Side-chain changes at the interface of a nanobody and a sponge HIRAN domain

The starting design was a nanobody of 118 residues, modelled against a HIRAN domain-containing protein from Amphimedon queenslandica. It lay across an N-terminal strand of the target and the helix and tail at its C-terminus. All structures and binding outcomes described here came from computation, and none was measured.

Target sequence: MAERSQKKERFTLTSVIRGHHVYKRIWTPYMNEKLTATPAEDNPFDKYAVAVMKNEDIVGHIPRKLAKVSWHFIKRGGEIKITVTGKRQKGLGLEVPCEYVFVGSKHMIGKLRNLSLTTIDL

Starting design: EVQLVESGGGLVQPGGSLTLSCAASGSGISGAVMAWYRQAPGKKRELVAGITADGNTRYMDSVKGRFTISRDNAKNSVYLQMNSLRAEDTAVYYCAAVYFNADLDYYWGQGTLVTVSS

Predicted starting complex, target first:
């Protein structure tokens, strides 16, 4: 079969890295730090958990509101890049401000855009 | 935190046009999903139009083709162009900034009244 180049698109959301209070002993965030995301495997307490990774270490999680869609996005071949944008802050525990950049096919990114616009329906 | 102020409402005849503006201050809106909602007397607030940070849009069915949402992140502003206005468009229109944090965080303006009447 002929190999085809794939055109990747990006979608950015300003958010937080959740659960920092659990990981603060092994991770001190700094401005513009780059991190990656990995879906959880066989987690009976949080089926769709998506871990934020510094190298091989878990340093937090994608917020619950975004977790399921992020989990499926990665499982379907998408990538989520994370950039730290601020100091740790109060929230549900300690949180770290960030941008999530979803990278994927036009089709996958189109679904994320639509979901973000339908999720805000009251 | 972000503060939002709507403007541009008023009295207009059926078939007329209005442009609503929403000016943000405090924080930038470049990372938020922005939207216009409306609330007619005795009814629940409903989503009229939304726009992602990168400019993708969604409209309620009854306004599709008549209303256009846009944003100018450099001016920290969002707009709603309303054409072919109908009596049923009469409502208080609210601008909102929505952030996808641990929960959905909504920041609301105070609203601007649009009255469509002969």
């Amino acid at each position: 079969m002929a190999e085809r180049s794939q055109k990747k698109e990006r979608f950015t959301l300003t958010s937080v890295i959740r659960g920092h209070h659990v990981y603060k002993r092994i991770w001190t965030p700094y401005m513009n730090e780059k991190l990656t995301a990995t879906p959880a495997e066989d987690n009976p307490f949080d089926k769709y958990a998506v871990a934020v990774m510094k190298n091989e270490d878990i340093v937090g999680h994608i917020p619950r509101k975004l977790a399921k869609v992020s989990w499926h996005f990665i499982k379907r071949g998408g990538e989520i890049k994370i950039t730290v944008t601020g100091k740790r802050q109060k929230g549900l525990g300690l949180e770290v401000p960030c941008e999530y950049v979803f990278v994927g096919s036009k089709h996958m990114i189109g679904k994320l855009r639509n979901l973000s616009l339908t999720t805000i329906d009251l | 935190e972000v503060q939002l102020v709507e403007s541009g409402g008023g009295l207009v005849q059926p078939g007329g046009s209005l442009t609503l503006s929403c000016a943000a201050s405090g924080s930038g809106i470049s990372g938020a999903v922005m939207a216009w909602y409306r609330q007619a007397p005795g009814k629940k607030r409903e989503l009229v139009a939304g726009i992602t940070a990168d400019g993708n849009t969604r409209y309620m069915d009854s306004v599709k083709g008549r209303f256009t949402i846009s944003r100018d992140n450099a001016k920290n502003s969002v707009y709603l162009q309303m054409n072919s206005l109908r009596a049923e468009d009469t409502a208080v229109y609210y601008c909102a900034a929505v952030y996808f944090n641990a929960d959905l965080d909504y920041y609301w303006g105070q609203g601007t009244l649009v009255t469509v009447s002969s």

Residues are numbered sequentially along each chain, without an antibody numbering scheme. The binder's V33, L47 and V98 gathered around target I120, while its Y37, R45, Y106 and W108 lay against target L122, both tyrosines also forming hydrogen bonds to the I120 backbone. In CDR2, T52 rested on target F11, R113 and L117, and D54 formed a salt bridge with R113. From CDR3, F100 reached a largely hydrophobic patch that included target L13 and L66. Each trial mutated the best design so far and was judged against it.

Trial 1 introduced G31R in CDR1, which was predicted to weaken binding. The glycine had only grazed target T14, whereas the arginine lay against target T12 and E99 and formed a salt bridge with the latter. The added contacts did not explain the result, although an exposed charge pair may not repay the cost of ordering a long side chain.

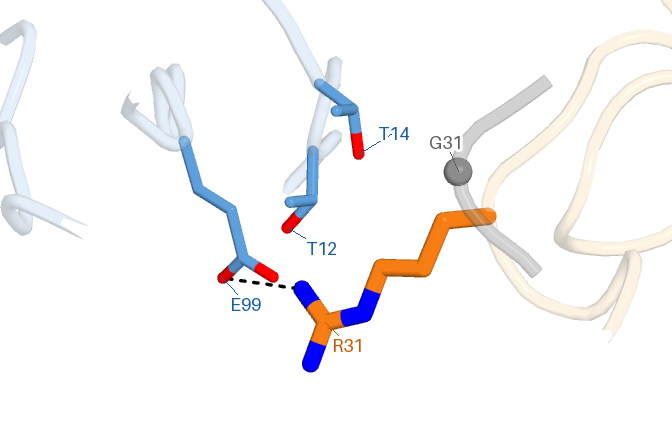
G31R beside target T12, T14 and E99, with the old side chain in gray, the new one in orange and target residues in blue. Dashes in these pictures mark polar contacts in a single prediction; only those that persist from model to model count as bonds in the text.

Trial 2, N56P in CDR2, was predicted to be tolerated, with about the same standing as before. Proline rested against target R113 as asparagine had, suggesting that this contact did not need the amide. The mutation was not kept.

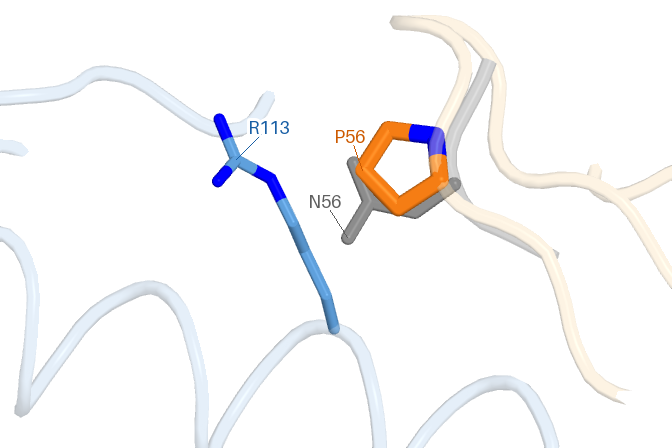
N56P shown with target R113.

In trial 3, A53S in CDR2 came out ahead in the prediction. Alanine had made only marginal contact with target T12, but serine formed a hydrogen bond to its backbone. A hydroxyl probably suited this spot because it could reach the strand's polar main chain while adding little bulk. A53S was carried forward.

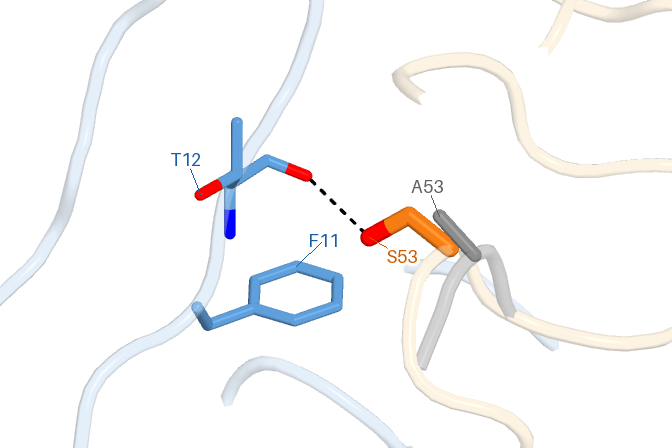
A53S shown with target F11 and T12.

Trial 4 combined V33L in CDR1 with Y106T in CDR3 and was predicted to be severely damaging. V33 had touched target I120, and Y106 had bonded to that residue's backbone while leaning on target L122. The variant could not be placed reliably, so its contacts were unknown. Leucine may have crowded I120, or threonine may have been too short to reach the tail. Neither was retained.

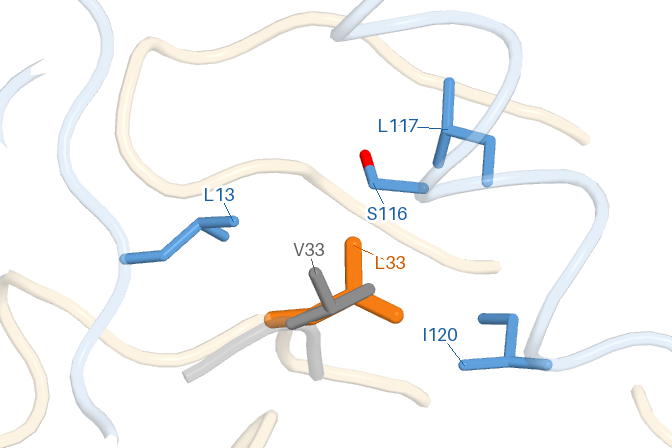
V33L shown with target L13, S116, L117 and I120.

Trial 5 paired A35H in CDR1 with D54W in CDR2, and the variant came out far behind in the prediction. No dependable binding arrangement emerged. Tryptophan removed the charge that had paired with target R113, while histidine added a ring where alanine had just reached target I120. Either could have been responsible, and both were dropped.

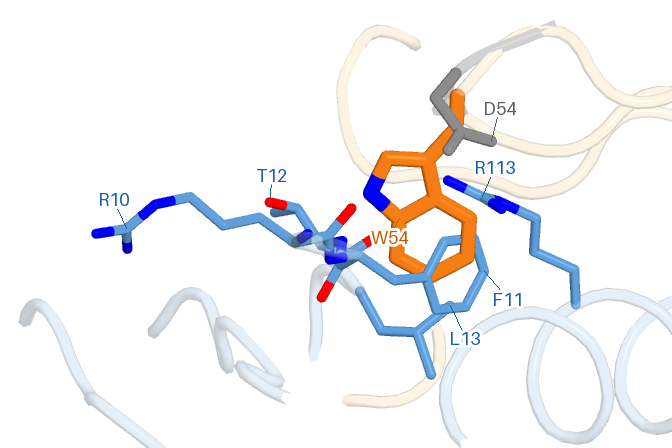
D54W, with the variant laid onto the earlier design's pose, beside target R10, F11, T12, L13 and R113.

Trial 6, G31T with N101S in CDR3, was expected to reduce affinity. In the best design so far, G31 shared a backbone hydrogen bond with target T14. Threonine preserved it, bonded further to T14 and touched target T12 and E99. At binder position 101, serine exchanged a hydrogen bond to target S15 for contact with V16. The two effects could not be separated, and the pair was set aside.

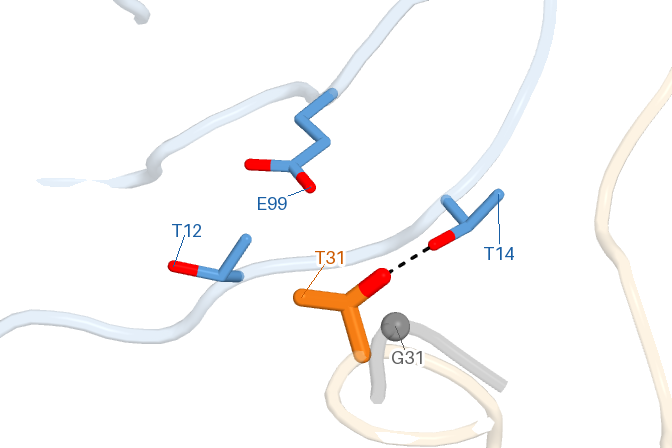
G31T shown with target T12, T14 and E99.

In trial 7, G50E in CDR2 and V98I in CDR3 were together predicted to weaken binding greatly. G50 had skimmed target L117 and V98 had rested on target I120, but the variant's position was too uncertain to assign new contacts. A carboxylate near leucine may have been costly to bury, or the extra carbon of isoleucine may not have fitted. Both were discarded.

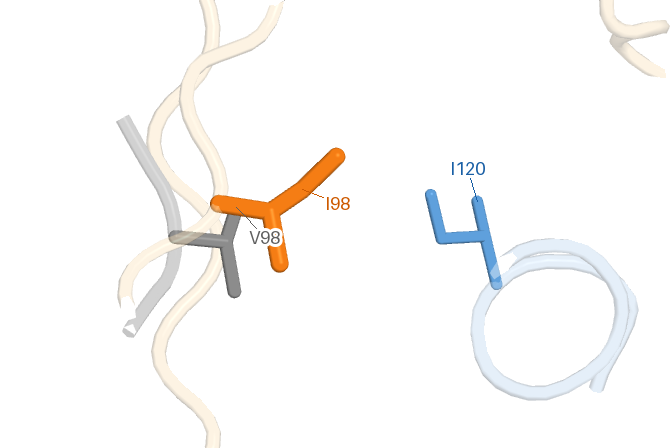
V98I shown with target I120.

Trial 8 joined G31S to Y106F and fell far behind in the prediction. Serine kept the backbone bond to target T14 and added hydrogen bonds to T14 and E99. Phenylalanine still lay against target L122 but, lacking a hydroxyl, lost the bond to the I120 backbone. That loss may have mattered, as may the replacement of glycine, and neither mutation was kept.

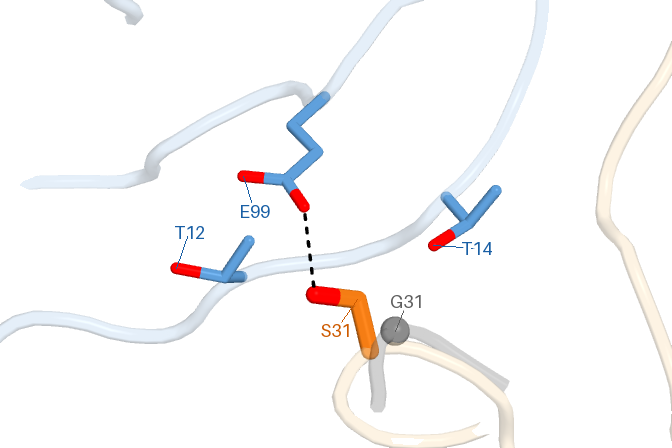
G31S shown with target T12, T14 and E99.

Trial 9 tested G31D alone, which was expected to reduce affinity sharply. Where glycine had bonded to the backbone of target T14, the variant yielded no trustworthy model of the complex. Repulsion from target E99 was plausible, but positive and neutral replacements had also appeared in poorer designs. A broader inference was that this position favored glycine's small size or backbone freedom, and G31 stayed.

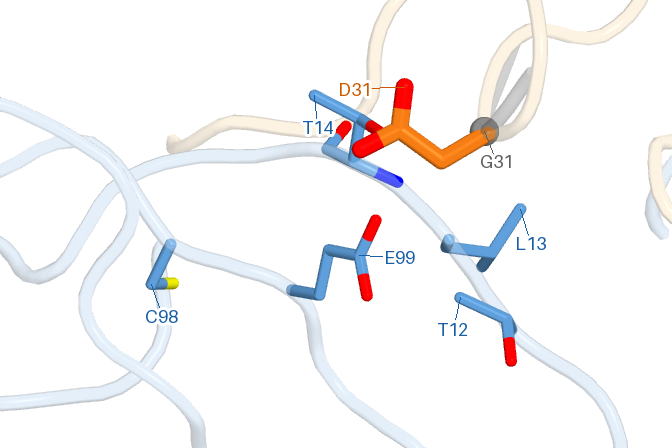
G31D, with the variant laid onto the earlier design's pose, beside target T12, L13, T14, C98 and E99.

In trial 10, A102W in CDR3 left predicted binding about level. Alanine had been at the fringe of target R18, P63 and K65, and tryptophan settled against target R18 and L92. This edge of the interface apparently had room for a large ring but offered little in return, so alanine remained.

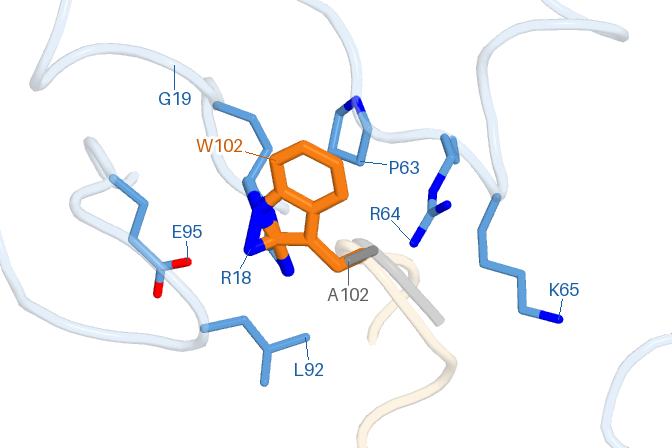
A102W shown with target R18, G19, P63, R64, K65, L92 and E95.

Trial 12 is preceded here by trial 11, in which A35S in CDR1 and T57F in CDR2 were predicted to be highly damaging. A35 and T57 had made only glancing contact with target I120 and L117, respectively, yet the variant could not be positioned with confidence. Such sparse contacts did not explain so large an effect, and the pair was rejected.

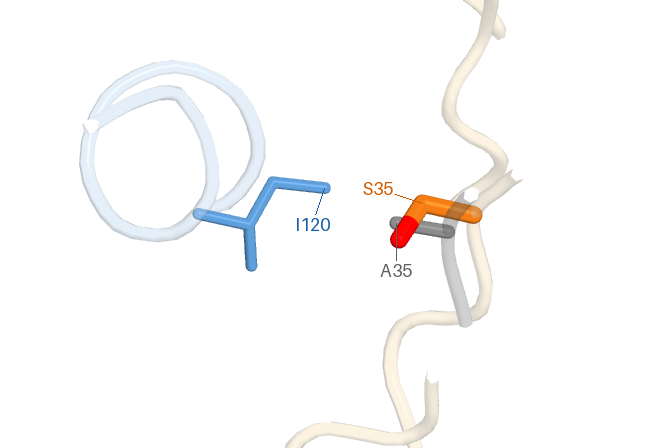
A35S shown with target I120.

Trial 12 introduced N56A, which was predicted to be advantageous. Alanine lay against target R113, just as asparagine and proline had, so the contacts alone did not distinguish them. Possibly alanine avoided the cost of partly burying an amide without imposing proline's backbone restrictions. N56A joined A53S in the best design so far.

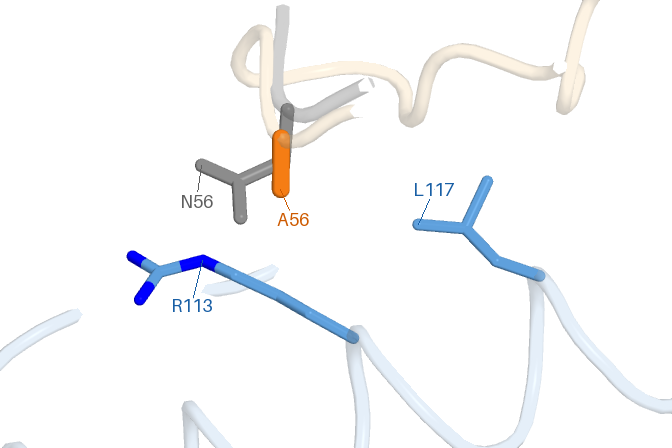
N56A shown with target R113 and L117.

Trial 13 combined N101G and Y106W, both in CDR3, and was predicted to strengthen binding greatly. Tryptophan gave up tyrosine's hydrogen bond to the target I120 backbone but lay against both I120 and L122. N101 by then only brushed the target, and glycine likewise stayed at the margin of target V16 and P63. Elsewhere, binder V33 gained contact with target S116, binder R58 left target T118 and bonded to the L117 backbone, binder F100 shifted from target S116 to L115, and binder L47 lost target D121.

The broad indole may have covered the hydrophobic tail better, and glycine may have let the loop settle, but neither mutation was tested alone. The tyrosine's hydrogen bond was evidently dispensable in this setting. Both mutations were carried forward.

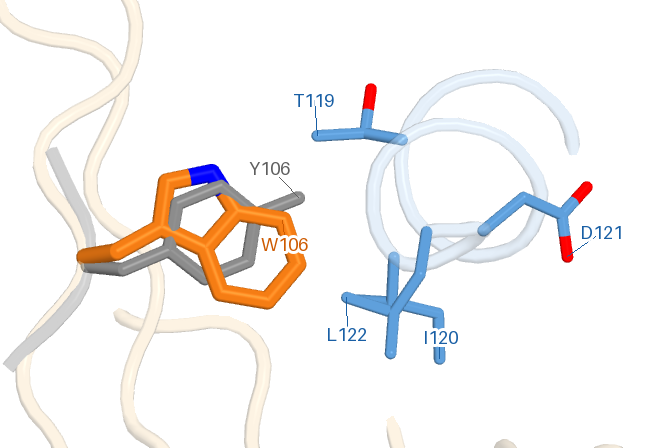
Y106W shown with target T119, I120, D121 and L122.

In trial 14, Y99H in CDR3 came out behind in the prediction. Histidine rested on target T14 as tyrosine had. Binder F100 gained a backbone hydrogen bond with T14, while binder A102 lost contact with target E95. These exchanges gave no clear explanation, though the smaller, more polar ring may have covered the strand less well. Tyrosine was retained.

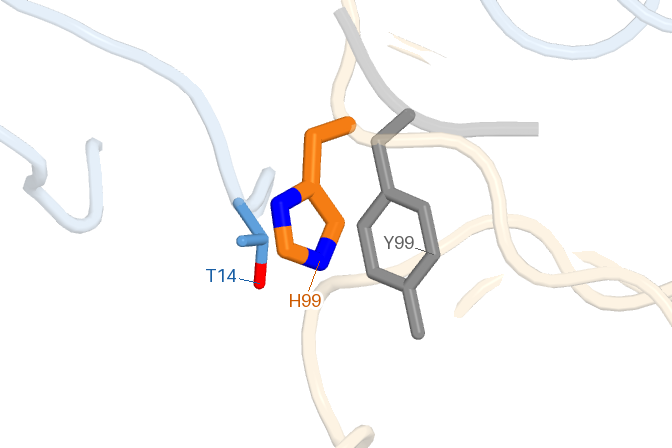
Y99H shown with target T14.

Trial 15, D54I, was expected to reduce affinity substantially. Aspartate had lain against target F11 and formed the salt bridge with R113, whereas the isoleucine variant had no reliable placement. As with tryptophan earlier, a hydrophobic residue had replaced the charge, and this single mutation suggested that the pairing with R113 was important. D54 stayed.

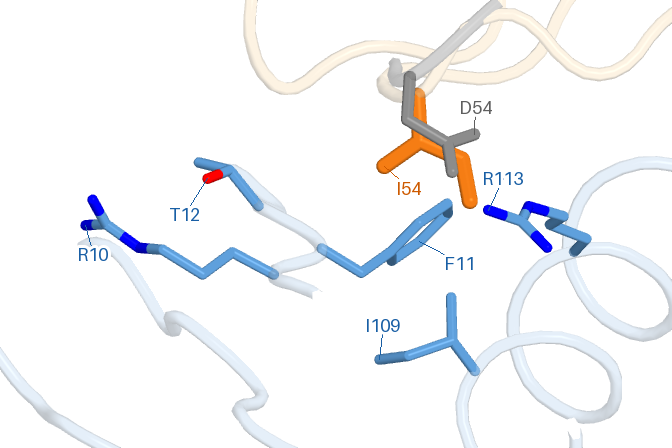
D54I, with the variant laid onto the earlier design's pose, beside target R10, F11, T12, I109 and R113.

Trial 16 made F100S and L104D in CDR3, a combination predicted to weaken binding markedly. Serine lost phenylalanine's contacts with target L13, L66, L115 and T119, and its backbone bonded to target K65 instead of S15. Aspartate traded leucine's contact with T119 for a salt bridge to K65. Binder S30 and A35 gained contacts with target E99 and I120, respectively, and binder A102 lost target E95. The new interactions, mostly polar, probably could not replace the buried hydrophobic surface. Neither mutation was adopted.

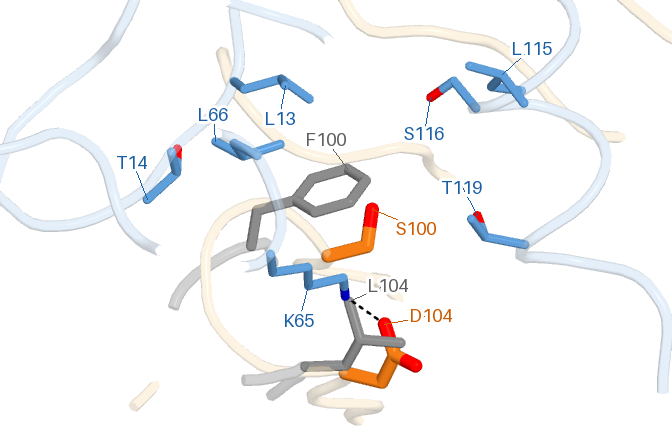
F100S and L104D shown with target L13, T14, K65, L66, L115, S116 and T119.

The best design overall was that of trial 13, carrying A53S, N56A, N101G and Y106W. It came out far ahead of the starting design in the prediction, and its interface was modelled with confidence.

Final design: EVQLVESGGGLVQPGGSLTLSCAASGSGISGAVMAWYRQAPGKKRELVAGITSDGATRYMDSVKGRFTISRDNAKNSVYLQMNSLRAEDTAVYYCAAVYFGADLDWYWGQGTLVTVSS

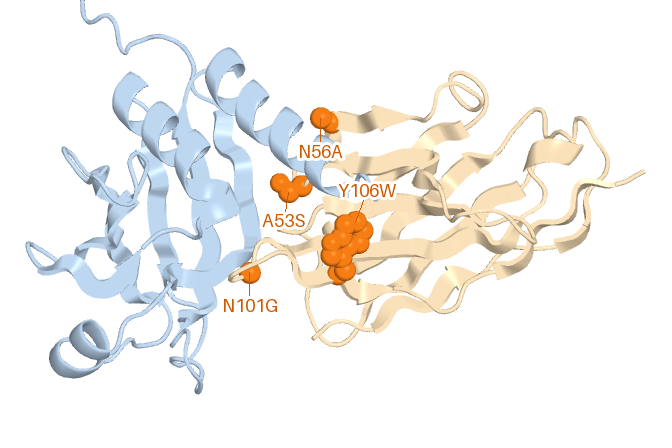
The whole final complex, with the target in pale blue, the binder in pale orange and the side chains that differ from the start as orange spheres.

Taken together, the predictions favored a binder that enclosed target I120 and L122 in largely hydrophobic surface, supplied by V33, Y37, R45, L47, W106 and W108, with tryptophan at 106 supported only in combination with glycine at 101. They also favored keeping the nonpolar pair F100 and L104 over the patch formed by target L13, L66, L115 and T119. In CDR2, the preferred residues were aspartate at 54 to pair with target R113, a small alanine at 56, and serine at 53 to bond to the backbone of target T12. Binder R58, never varied, added a salt bridge to target D121. Beside target T14, glycine at binder position 31 and tyrosine at 99 fared best.

The predictions disfavored the side chains tried at binder position 31, hydrophobic replacements at 54, and polar replacement of 100 and 104 together. Changes at 33, 35, 50, 57 and 98, near target L117 and I120, also warranted caution, although each was tried only within a pair. Extra contacts at the rim, such as those from tryptophan at 102, were not in themselves enough to enhance predicted affinity.